# Fitting a minibinder to an McjB C-terminal domain protein

This site asks one small protein to satisfy several kinds of chemistry at once. Acidic loops and backbone groups need polar partners to replace the water they lose, while nearby leucines and methionines offer nonpolar surface. The target is a microcin J25-processing protein McjB C-terminal domain-containing protein from Alphaproteobacteria, possibly just one domain of it.

Target sequence: MMGEAKKRKAQAAAWRSTLSVDEQKVANVAQRLWSIFPAQGACYRTSLFLKYHLSKAHGIDGQAVVGFVNDGTDDLYSSHAWFEFNGSKTDLGLSRPLHPDLQKAGPLLIQGHVVRSGWPWSYHATRPPAGLAAVRNMLAHPETAAHMEAMEELHLTMKATARSDDLIRAYLDNAPDSLTYDVVAQQVG

Starting 65-residue minibinder: DRREKFRKLITSLRKTTKNPKVRKFLRYFAYMLEQIADSNNSSLLEEFLDHPDDPVFLFLISFFS

Computed backbone of the complex, before any changes:
């Protein structure tokens, strides 16, 4: 009888055998980034790195999607980013929240495969009607309006950044602990 | 520093409140701080970290209550 670690290894190998050559490169880069870049709460940085690095170093043109996630317990939709290639999602951020004692950690997701289980957050390219209503409610109160406007502006800034290689590179080079693009890319490969 | 002072305040509020709406707000607010920090907008992050005792912050907690 196979042990749990050996069974998980076999399942991962089976999943990887279903990937195209380019999808295997995505999975390799993503898993390496997750292993060497332990920062918590880094959904924008990791997703923008994958978009830029896979394109420039591997000729793989995916998308960094800046959208929303919802935990299914309310109508609050939080800005979030993930990487998409061939219709499959890679999300290295939701599994490592900045405040794990307050936040629900999501799964580690690589090319559609749940590498590590977590809370089943839903992904949304845009806010659904209930989410829009929640935003309008916060905007209707002077005490919350400025806060909500700031968060919407931040979301739009990150979305615009994701659409421009020059803006992505500038973002990646303005990094904490001097972990600029070249430093991280060298270690990832 | 200010991040550690803020984290201690949020942790203290979580320990002292049994109100589920306040706890829900604290979770939502933690996610917002994560987004601000990761967006690399340091001026906005410092603004939010400077306001845990601010009347606006306390109003936001009650708004979710």
């Amino acid at each position: 009888m196979m042990g749990e670690a050996k069974k998980r290894k076999a399942q991962a190998a089976a999943w990887r055998s279903t990937l195209s050559v380019d999808e295997q490169k995505v999975a390799n880069v993503a898993q390496r980034l997750w292993s060497i870049f332990p920062a918590q709460g880094a959904c924008y940085r990791t997703s923008l790195f994958l978009k830029y690095h896979l394109s420039k170093a591997h000729g793989i043109d995916g998308q960094a999607v800046v959208g929303f996630v919802n935990d299914g317990t309310d109508d609050l939709y939080s800005s979030h980013a993930w990487f998409e290639f061939n219709g499959s999602k890679t999300d290295l951020g939701l599994s490592r929240p900045l405040h794990p004692d307050l936040q629900k950690a999501g799964p580690l997701l690589i090319q559609g495969h749940v590498v590590r289980s977590g809370w089943p957050w839903s992904y949304h390219a845009t806010r659904p009607p209930a989410g829009l209503a929640a935003v309008r409610n916060m905007l209707a109160h002077p005490e919350t309006a400025a806060h909500m406007e700031a968060m919407e502006e931040l979301h739009l800034t990150m979305k615009a950044t994701a659409r421009s290689d020059d803006l992505i590179r500038a973002y990646l080079d303005n990094a904490p602990d001097s972990l600029t693009y070249d430093v991280v890319a060298q270690q990832v490969g | 520093d200010r991040r550690e002072k803020f984290r201690k305040l949020i942790t203290s509020l979580r320990k002292t409140t049994k109100n589920p709406k306040v706890r829900k707000f604290l979770r939502y607010f933690a996610y917002m701080l994560e987004q601000i920090a990761d967006s690399n907008n340091s001026s906005l992050l410092e603004e939010f970290l400077d306001h845990p005792d601010d009347p606006v912050f306390l109003f936001l907690i009650s708004f979710f209550s």

No assay is run here: all structures and outcomes are computational predictions, not measurements. Each round edits the baseline, the best design up to that point. Residues belong to the binder unless marked as the target's.

## Helix 2 and its neighbors

Round 1 changes Asp38 to Ser and His51 to Asp. Probably, the pair leaves the modelled binder holding the target more tightly. Asp38, in helix 2, hydrogen-bonds to the backbone of target Cys43, Tyr44 and Arg45. Ser38 bonds instead to the backbone of target Gly41, Cys43 and Tyr44, perhaps satisfying this spot without burying a charge. Loop position 51 makes no lasting contact either way, though its contribution cannot be separated. Both edits enter the baseline.

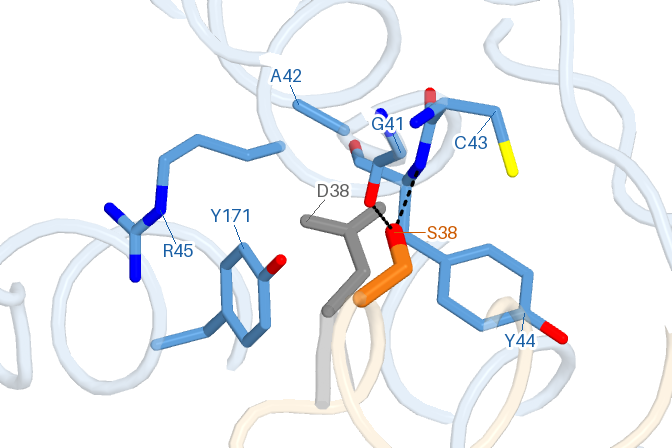
Asp38 to Ser, with the old side chain gray, the new one orange, and target Gly41 through Arg45 and Tyr171 blue. In every panel, a dashed line is a polar contact in that particular model; the text goes by what most predictions agree on, which may be fewer bonds.

Round 2 changes Leu33 to Phe and, in helix 3, Leu44 to Phe. Flag on this pair: a possible large loss of predicted affinity. The leucines rest against target His99 and Leu154, respectively, and the edited binder has no reliable placement. Either ring may be too bulky. The baseline stands.

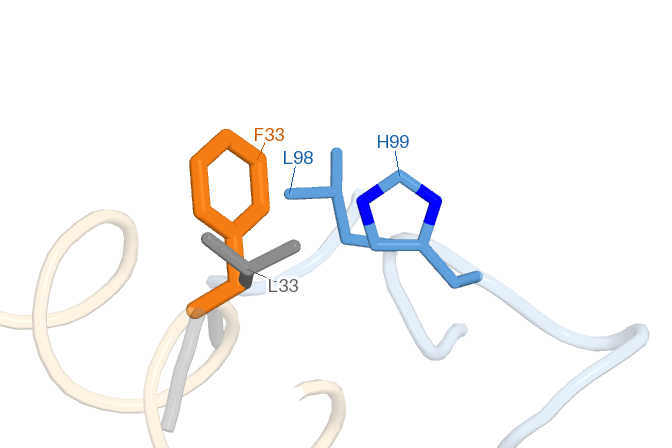
Leu33 to Phe beside target Leu98 and His99.

Round 3 changes Arg27 to Pro. Here's what the model expects of this edit: it lowers affinity sharply. Arg27 forms a salt bridge with target Asp74. Proline removes the charge and probably disrupts helix 2, and no trustworthy complex emerges. Arginine stays.

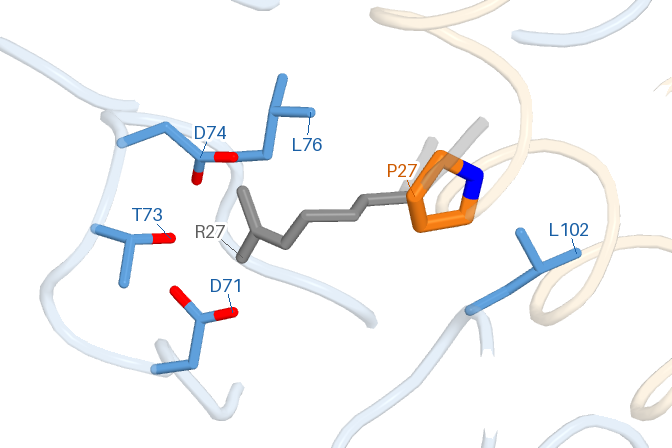
Arg27 to Pro near target Asp71, Asp74 and Leu102.

## Helices 1 and 2 along the target's histidine loop

Round 4 changes Arg14 to Tyr. The likely effect is that predicted binding gets stronger. Arg14, in helix 1, touches target Leu102 and hydrogen-bonds to the backbone of target Asp101. Tyr14 keeps only the leucine contact, which plausibly suits a ring, while Thr11 and Lys15 now engage target Asp101, the lysine through a salt bridge. Tyr14 joins the baseline.

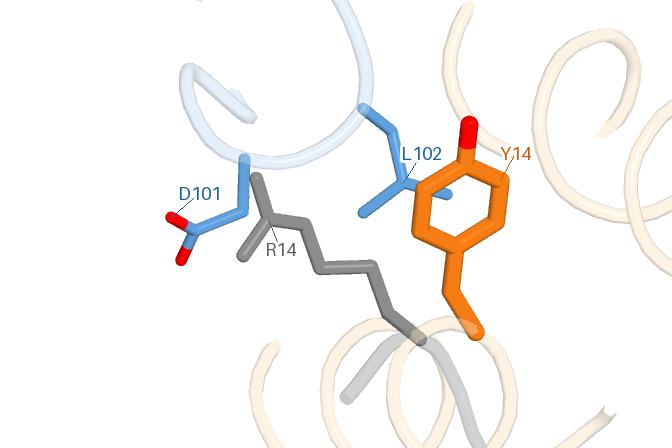
Arg14 to Tyr beside target Asp101 and Leu102.

Round 5 changes Thr11 to Val and Ala30 to Leu. Probably, these leave the modelled binder gripping much less tightly. Position 11 loses its hydroxyl and moves from target Asp101 to Leu102. Ala30 nestles against target His99, Leu102 and Gln103, whereas Leu30 reaches only Leu102. Lost polarity or crowding could be responsible. Neither edit is kept.

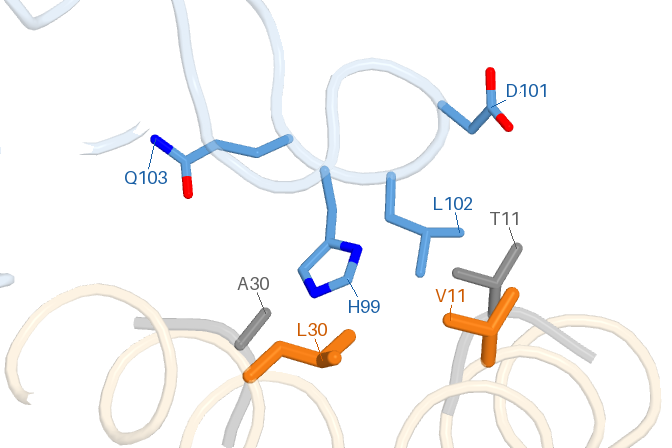
Thr11 to Val and Ala30 to Leu around target His99, Asp101, Leu102 and Gln103.

Round 6 changes Leu33 to Val. Flag on this edit: a possible loss of computed affinity. Both side chains touch target His99, so the contacts do not explain the result. Valine is shorter and less comfortable in a helix, which may matter here. Leucine remains.

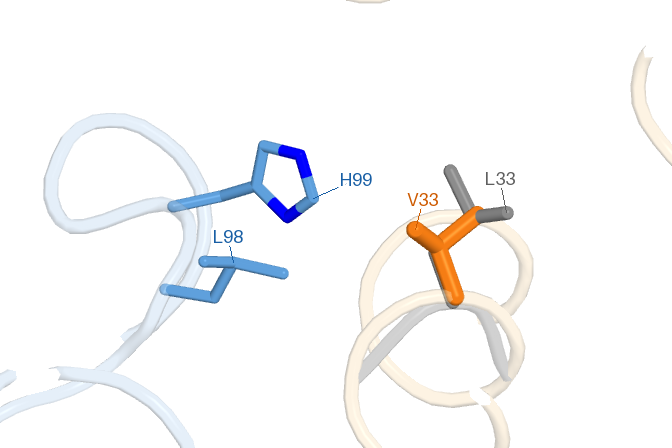
Leu33 to Val beside target Leu98 and His99.

Round 7 changes Glu34 to Gln. Here's what it does in the prediction: it keeps affinity about unchanged. Both residues lie against target Gly41 and Leu98, and a hydrogen bond to target Gln103 gives way to one with the Leu98 backbone. The charge seems dispensable, but the baseline keeps Glu34.

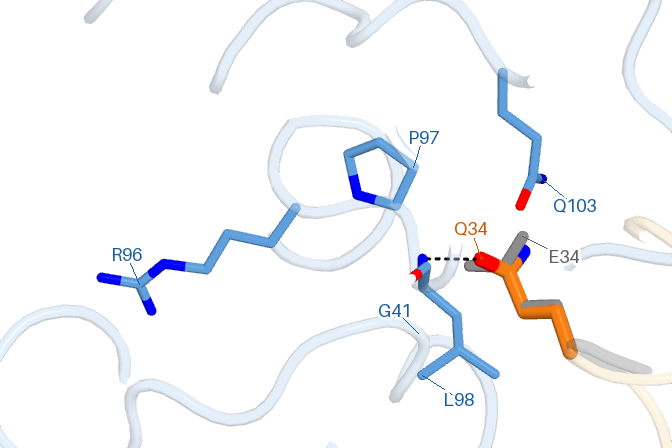
Glu34 to Gln among target Gly41, Leu98 and Gln103.

Round 8 changes Leu26 to Met and Ala30 to Leu. The expected effect is that binding gets far weaker. Position 26 loses its faint contact with target Leu102, Leu30 loses target Gln103, and the Lys15 salt bridge disappears. Leu30 also appears in round 5, suggesting too little room there, although it is never tested alone. Both edits are dropped.

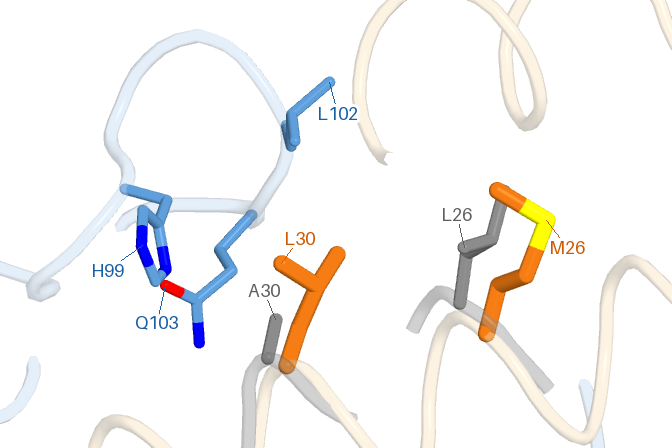
Leu26 to Met and Ala30 to Leu near target His99, Leu102 and Gln103.

## The acidic loop and the flanks of helix 2

Round 9 changes Tyr31 to Leu and Phe48 to Tyr. Probably, the modelled binder now holds less tightly. Leu31 retains target Leu76, Ser78 and Gln103 but no longer reaches target Trp121. In helix 3, Tyr48 gains a hydrogen bond to target His147 while giving up target Met151. Either loss of nonpolar contact could account for the result, and the baseline is unchanged.

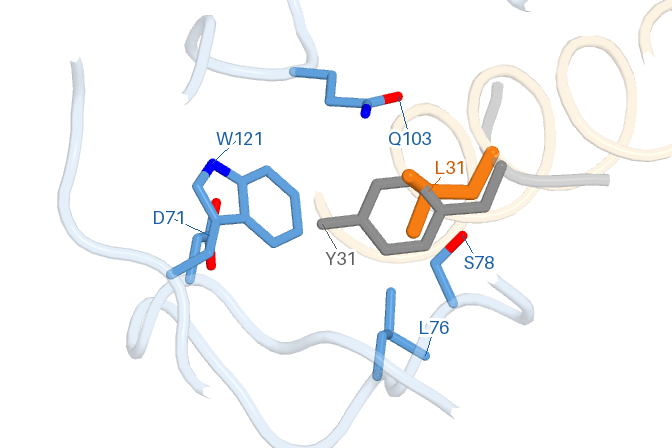
Tyr31 to Leu among target Leu76, Ser78, Gln103 and Trp121.

Round 10 changes Lys24 to Leu and Ile36 to Leu. Flag on these edits: possibly a severe drop in predicted affinity. Lys24 pairs with target Asp75 and lies along target Leu76, while Ile36 meets target Met151. Afterward, the model cannot place the binder convincingly. The missing charge is a plausible cause, but the reshaped side chain at 36 may contribute. Neither carries forward.

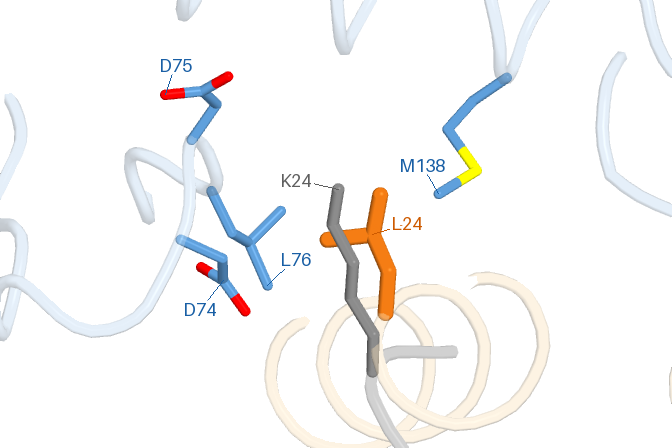
Lys24 to Leu near target Asp74, Asp75 and Leu76.

Round 11 changes Arg27 to Trp. Here's the computed effect on this binder: affinity falls steeply. Salt bridges to target Asp71 and Asp74 give way to contacts with target Leu102, Gln103 and Trp121, and the binder shifts position. Together with the proline result, this suggests that a flexible, positive side chain suits the acidic loop. Arg27 is retained.

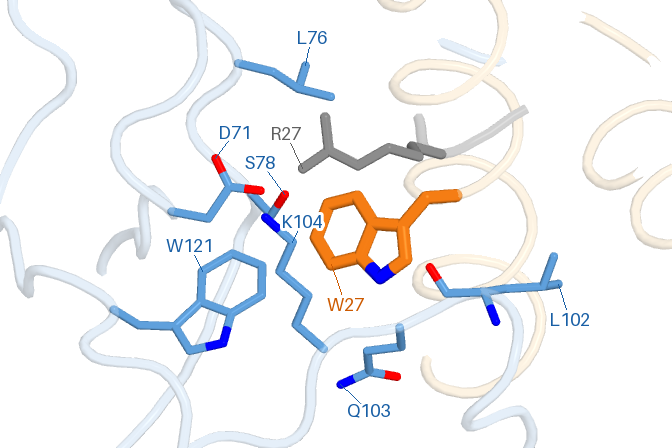
Arg27 to Trp among target Asp71, Leu102, Gln103 and Trp121.

Round 12 changes Tyr14 to Leu and Ala37 to Glu. The predicted effect is that binding gets much weaker. Leu14 only grazes target Leu102, and Glu37, like the alanine before it, makes little contact near target Leu98. The binder moves, and Thr11 and Lys15 leave target Asp101. Losing the ring or adding a bulky charge could each unseat it. Both edits are discarded.

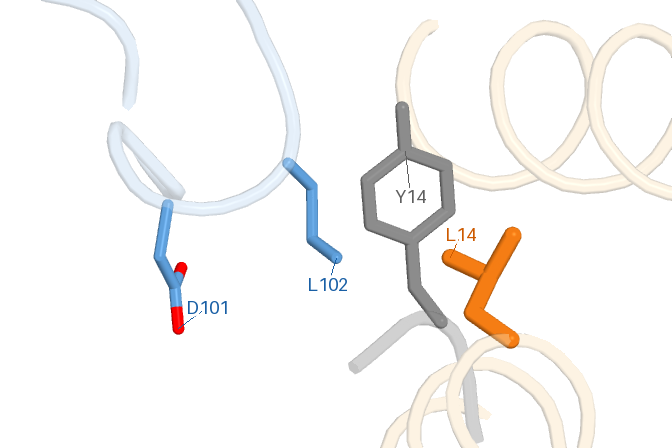
Tyr14 to Leu beside target Asp101 and Leu102.

## The outer helices and the central face

Round 13 changes Thr11 to Ser and Pro55 to Met. Probably, this leaves the modelled binder attached more tightly. Ser11 adds a hydrogen bond to target Asp101, which threonine simply touches. In helix 4, Met55 reaches target His147 where proline has no steady contact, and Glu47 gains a hydrogen bond to that histidine. Either edit may help, and both join the baseline.

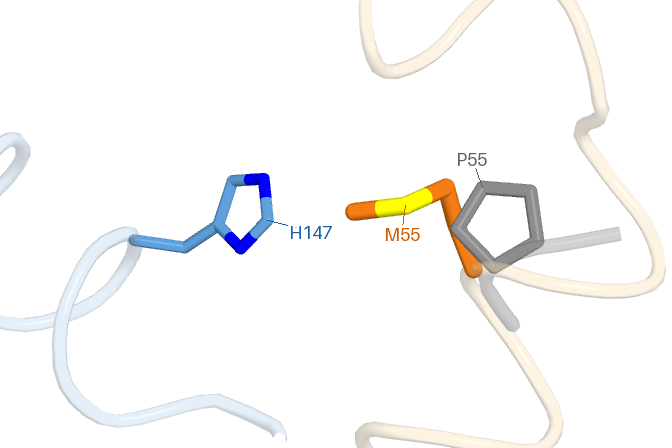
Pro55 to Met beside target His147.

Round 14 changes Ile10 to Phe. Flag on this edit: affinity is predicted to fall. Both residues meet target Leu102, but Arg7 loses a hydrogen bond to the backbone of target Leu98, and Lys15 loses packing against target Asp101. The ring may nudge helix 1 out of place. Ile10 stays.

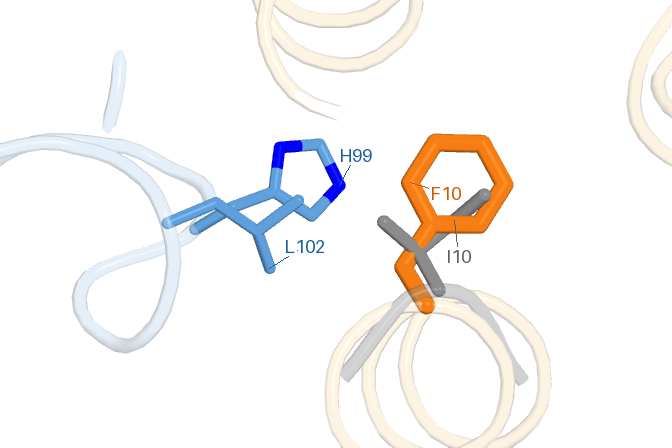
Ile10 to Phe near target His99 and Leu102.

Round 15 changes Leu26 to Ile and Glu47 to Lys. Here's what the pair is predicted to do: it lowers affinity greatly. Ile26 sits more fully against target Leu102, but Lys47 loses the hydrogen bond to target His147, and several helix 2 contacts slip. The charge reversal and the branched helix residue are both suspects. Neither is adopted.

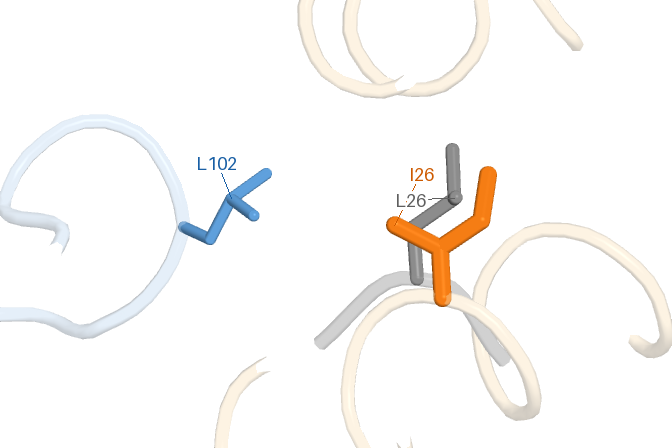
Leu26 to Ile beside target Leu102.

Round 16 changes Phe59 to Tyr. The expected effect is that binding gets neither stronger nor weaker. The helix 4 ring still meets target Thr144 and His147, adding contact with target Leu139 and a hydrogen bond to the histidine. That bond may only repay the cost of stripping water from the hydroxyl. The baseline keeps Phe59.

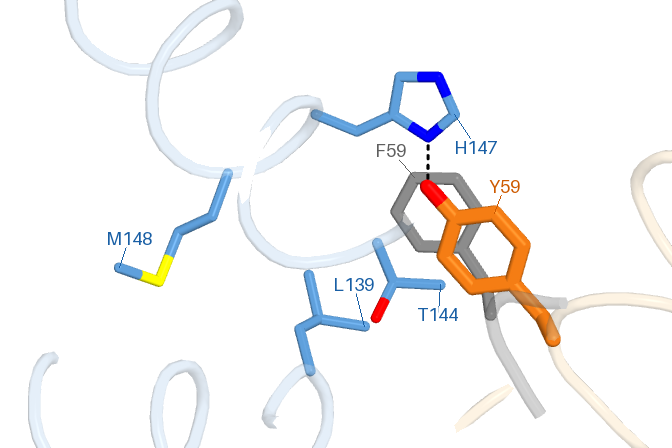
Phe59 to Tyr among target Leu139, Thr144, His147 and Met148.

Round 17 changes Ile10 to Leu and Glu34 to Gln. Probably, these leave the modelled binder holding on more tightly. Leu10 touches target His99 as well as Leu102, while Gln34 preserves the glutamate's hydrogen bonds to target Gln103 and the Leu98 backbone. Gln34 alone looks neutral in round 7, which points toward Leu10, though that comparison uses an earlier baseline. Both edits are kept.

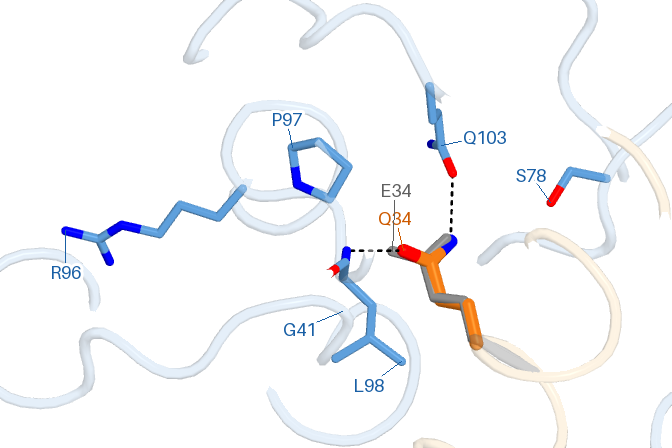
Glu34 to Gln among target Gly41, Leu98 and Gln103.

Round 18 changes Tyr31 to Phe and Leu33 to Val. Flag on the pair: possibly no real change in computed affinity. Phe31 keeps target Ser78 and Trp121 and trades its other neighbors for target Val69 and Leu94, while Val33 still touches target His99. The Lys24 and Arg27 salt bridges disappear. New nonpolar packing may offset this and the valine's cost in round 6, or that cost may depend on context. The baseline stands.

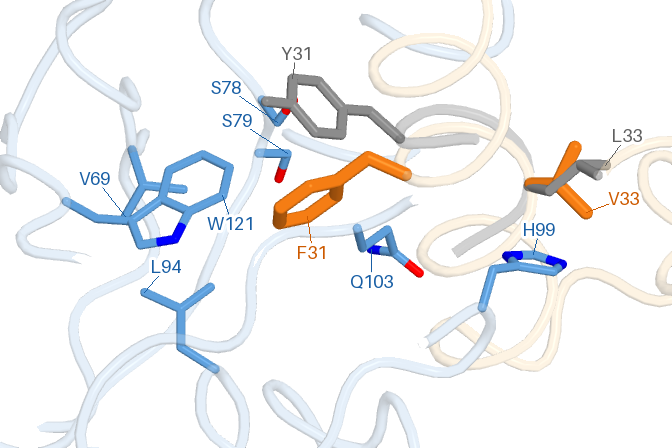
Tyr31 to Phe and Leu33 to Val near target Val69, Ser78, Leu94, His99 and Trp121.

## The whole interface

The best design comes from round 17 and carries Leu10, Ser11, Tyr14, Gln34, Ser38, Asp51 and Met55. Its interface is modelled with confidence, and it is predicted to bind far better than the start.

Final sequence: DRREKFRKLLSSLYKTTKNPKVRKFLRYFAYMLQQIASSNNSSLLEEFLDDPDDMVFLFLISFFS

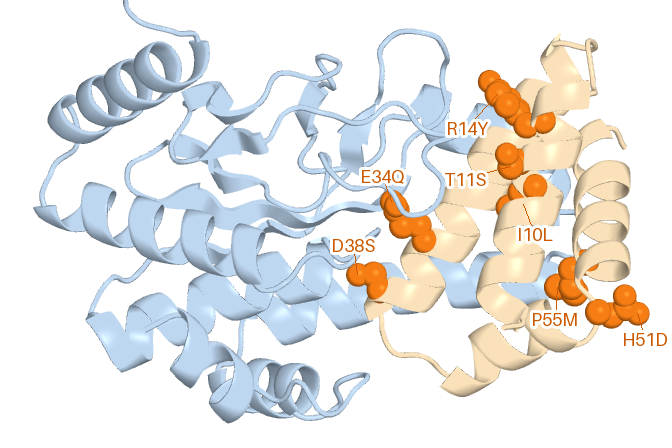
The final complex, with the target pale blue, the binder pale orange and side chains that differ from the start as orange spheres.

Along target His99, Asp101 and Leu102, the predictions favor leucine at 10, a small hydroxyl at 11, tyrosine at 14 and Lys15 as a charge partner. On helix 2, they favor positive Lys24 and Arg27 facing the acidic loop, a small Ala30, an aromatic ring at 31 and leucine at 33. Position 34 accepts glutamate or glutamine, and the best design uses serine at 38 to meet the target's backbone. Around target Thr144, His147 and Met151, it combines nonpolar Ile36, Phe48, Met55 and Phe59 with hydrogen-bonding Glu47.

The predictions disfavor proline or tryptophan at 27 and phenylalanine at 10. Less certainly, because these edits come in pairs, they disfavor extra bulk at 30, 33, 37 or 44, replacing Leu26, losing the ring at 14 or 31, removing the charge at 24 and reversing it at 47.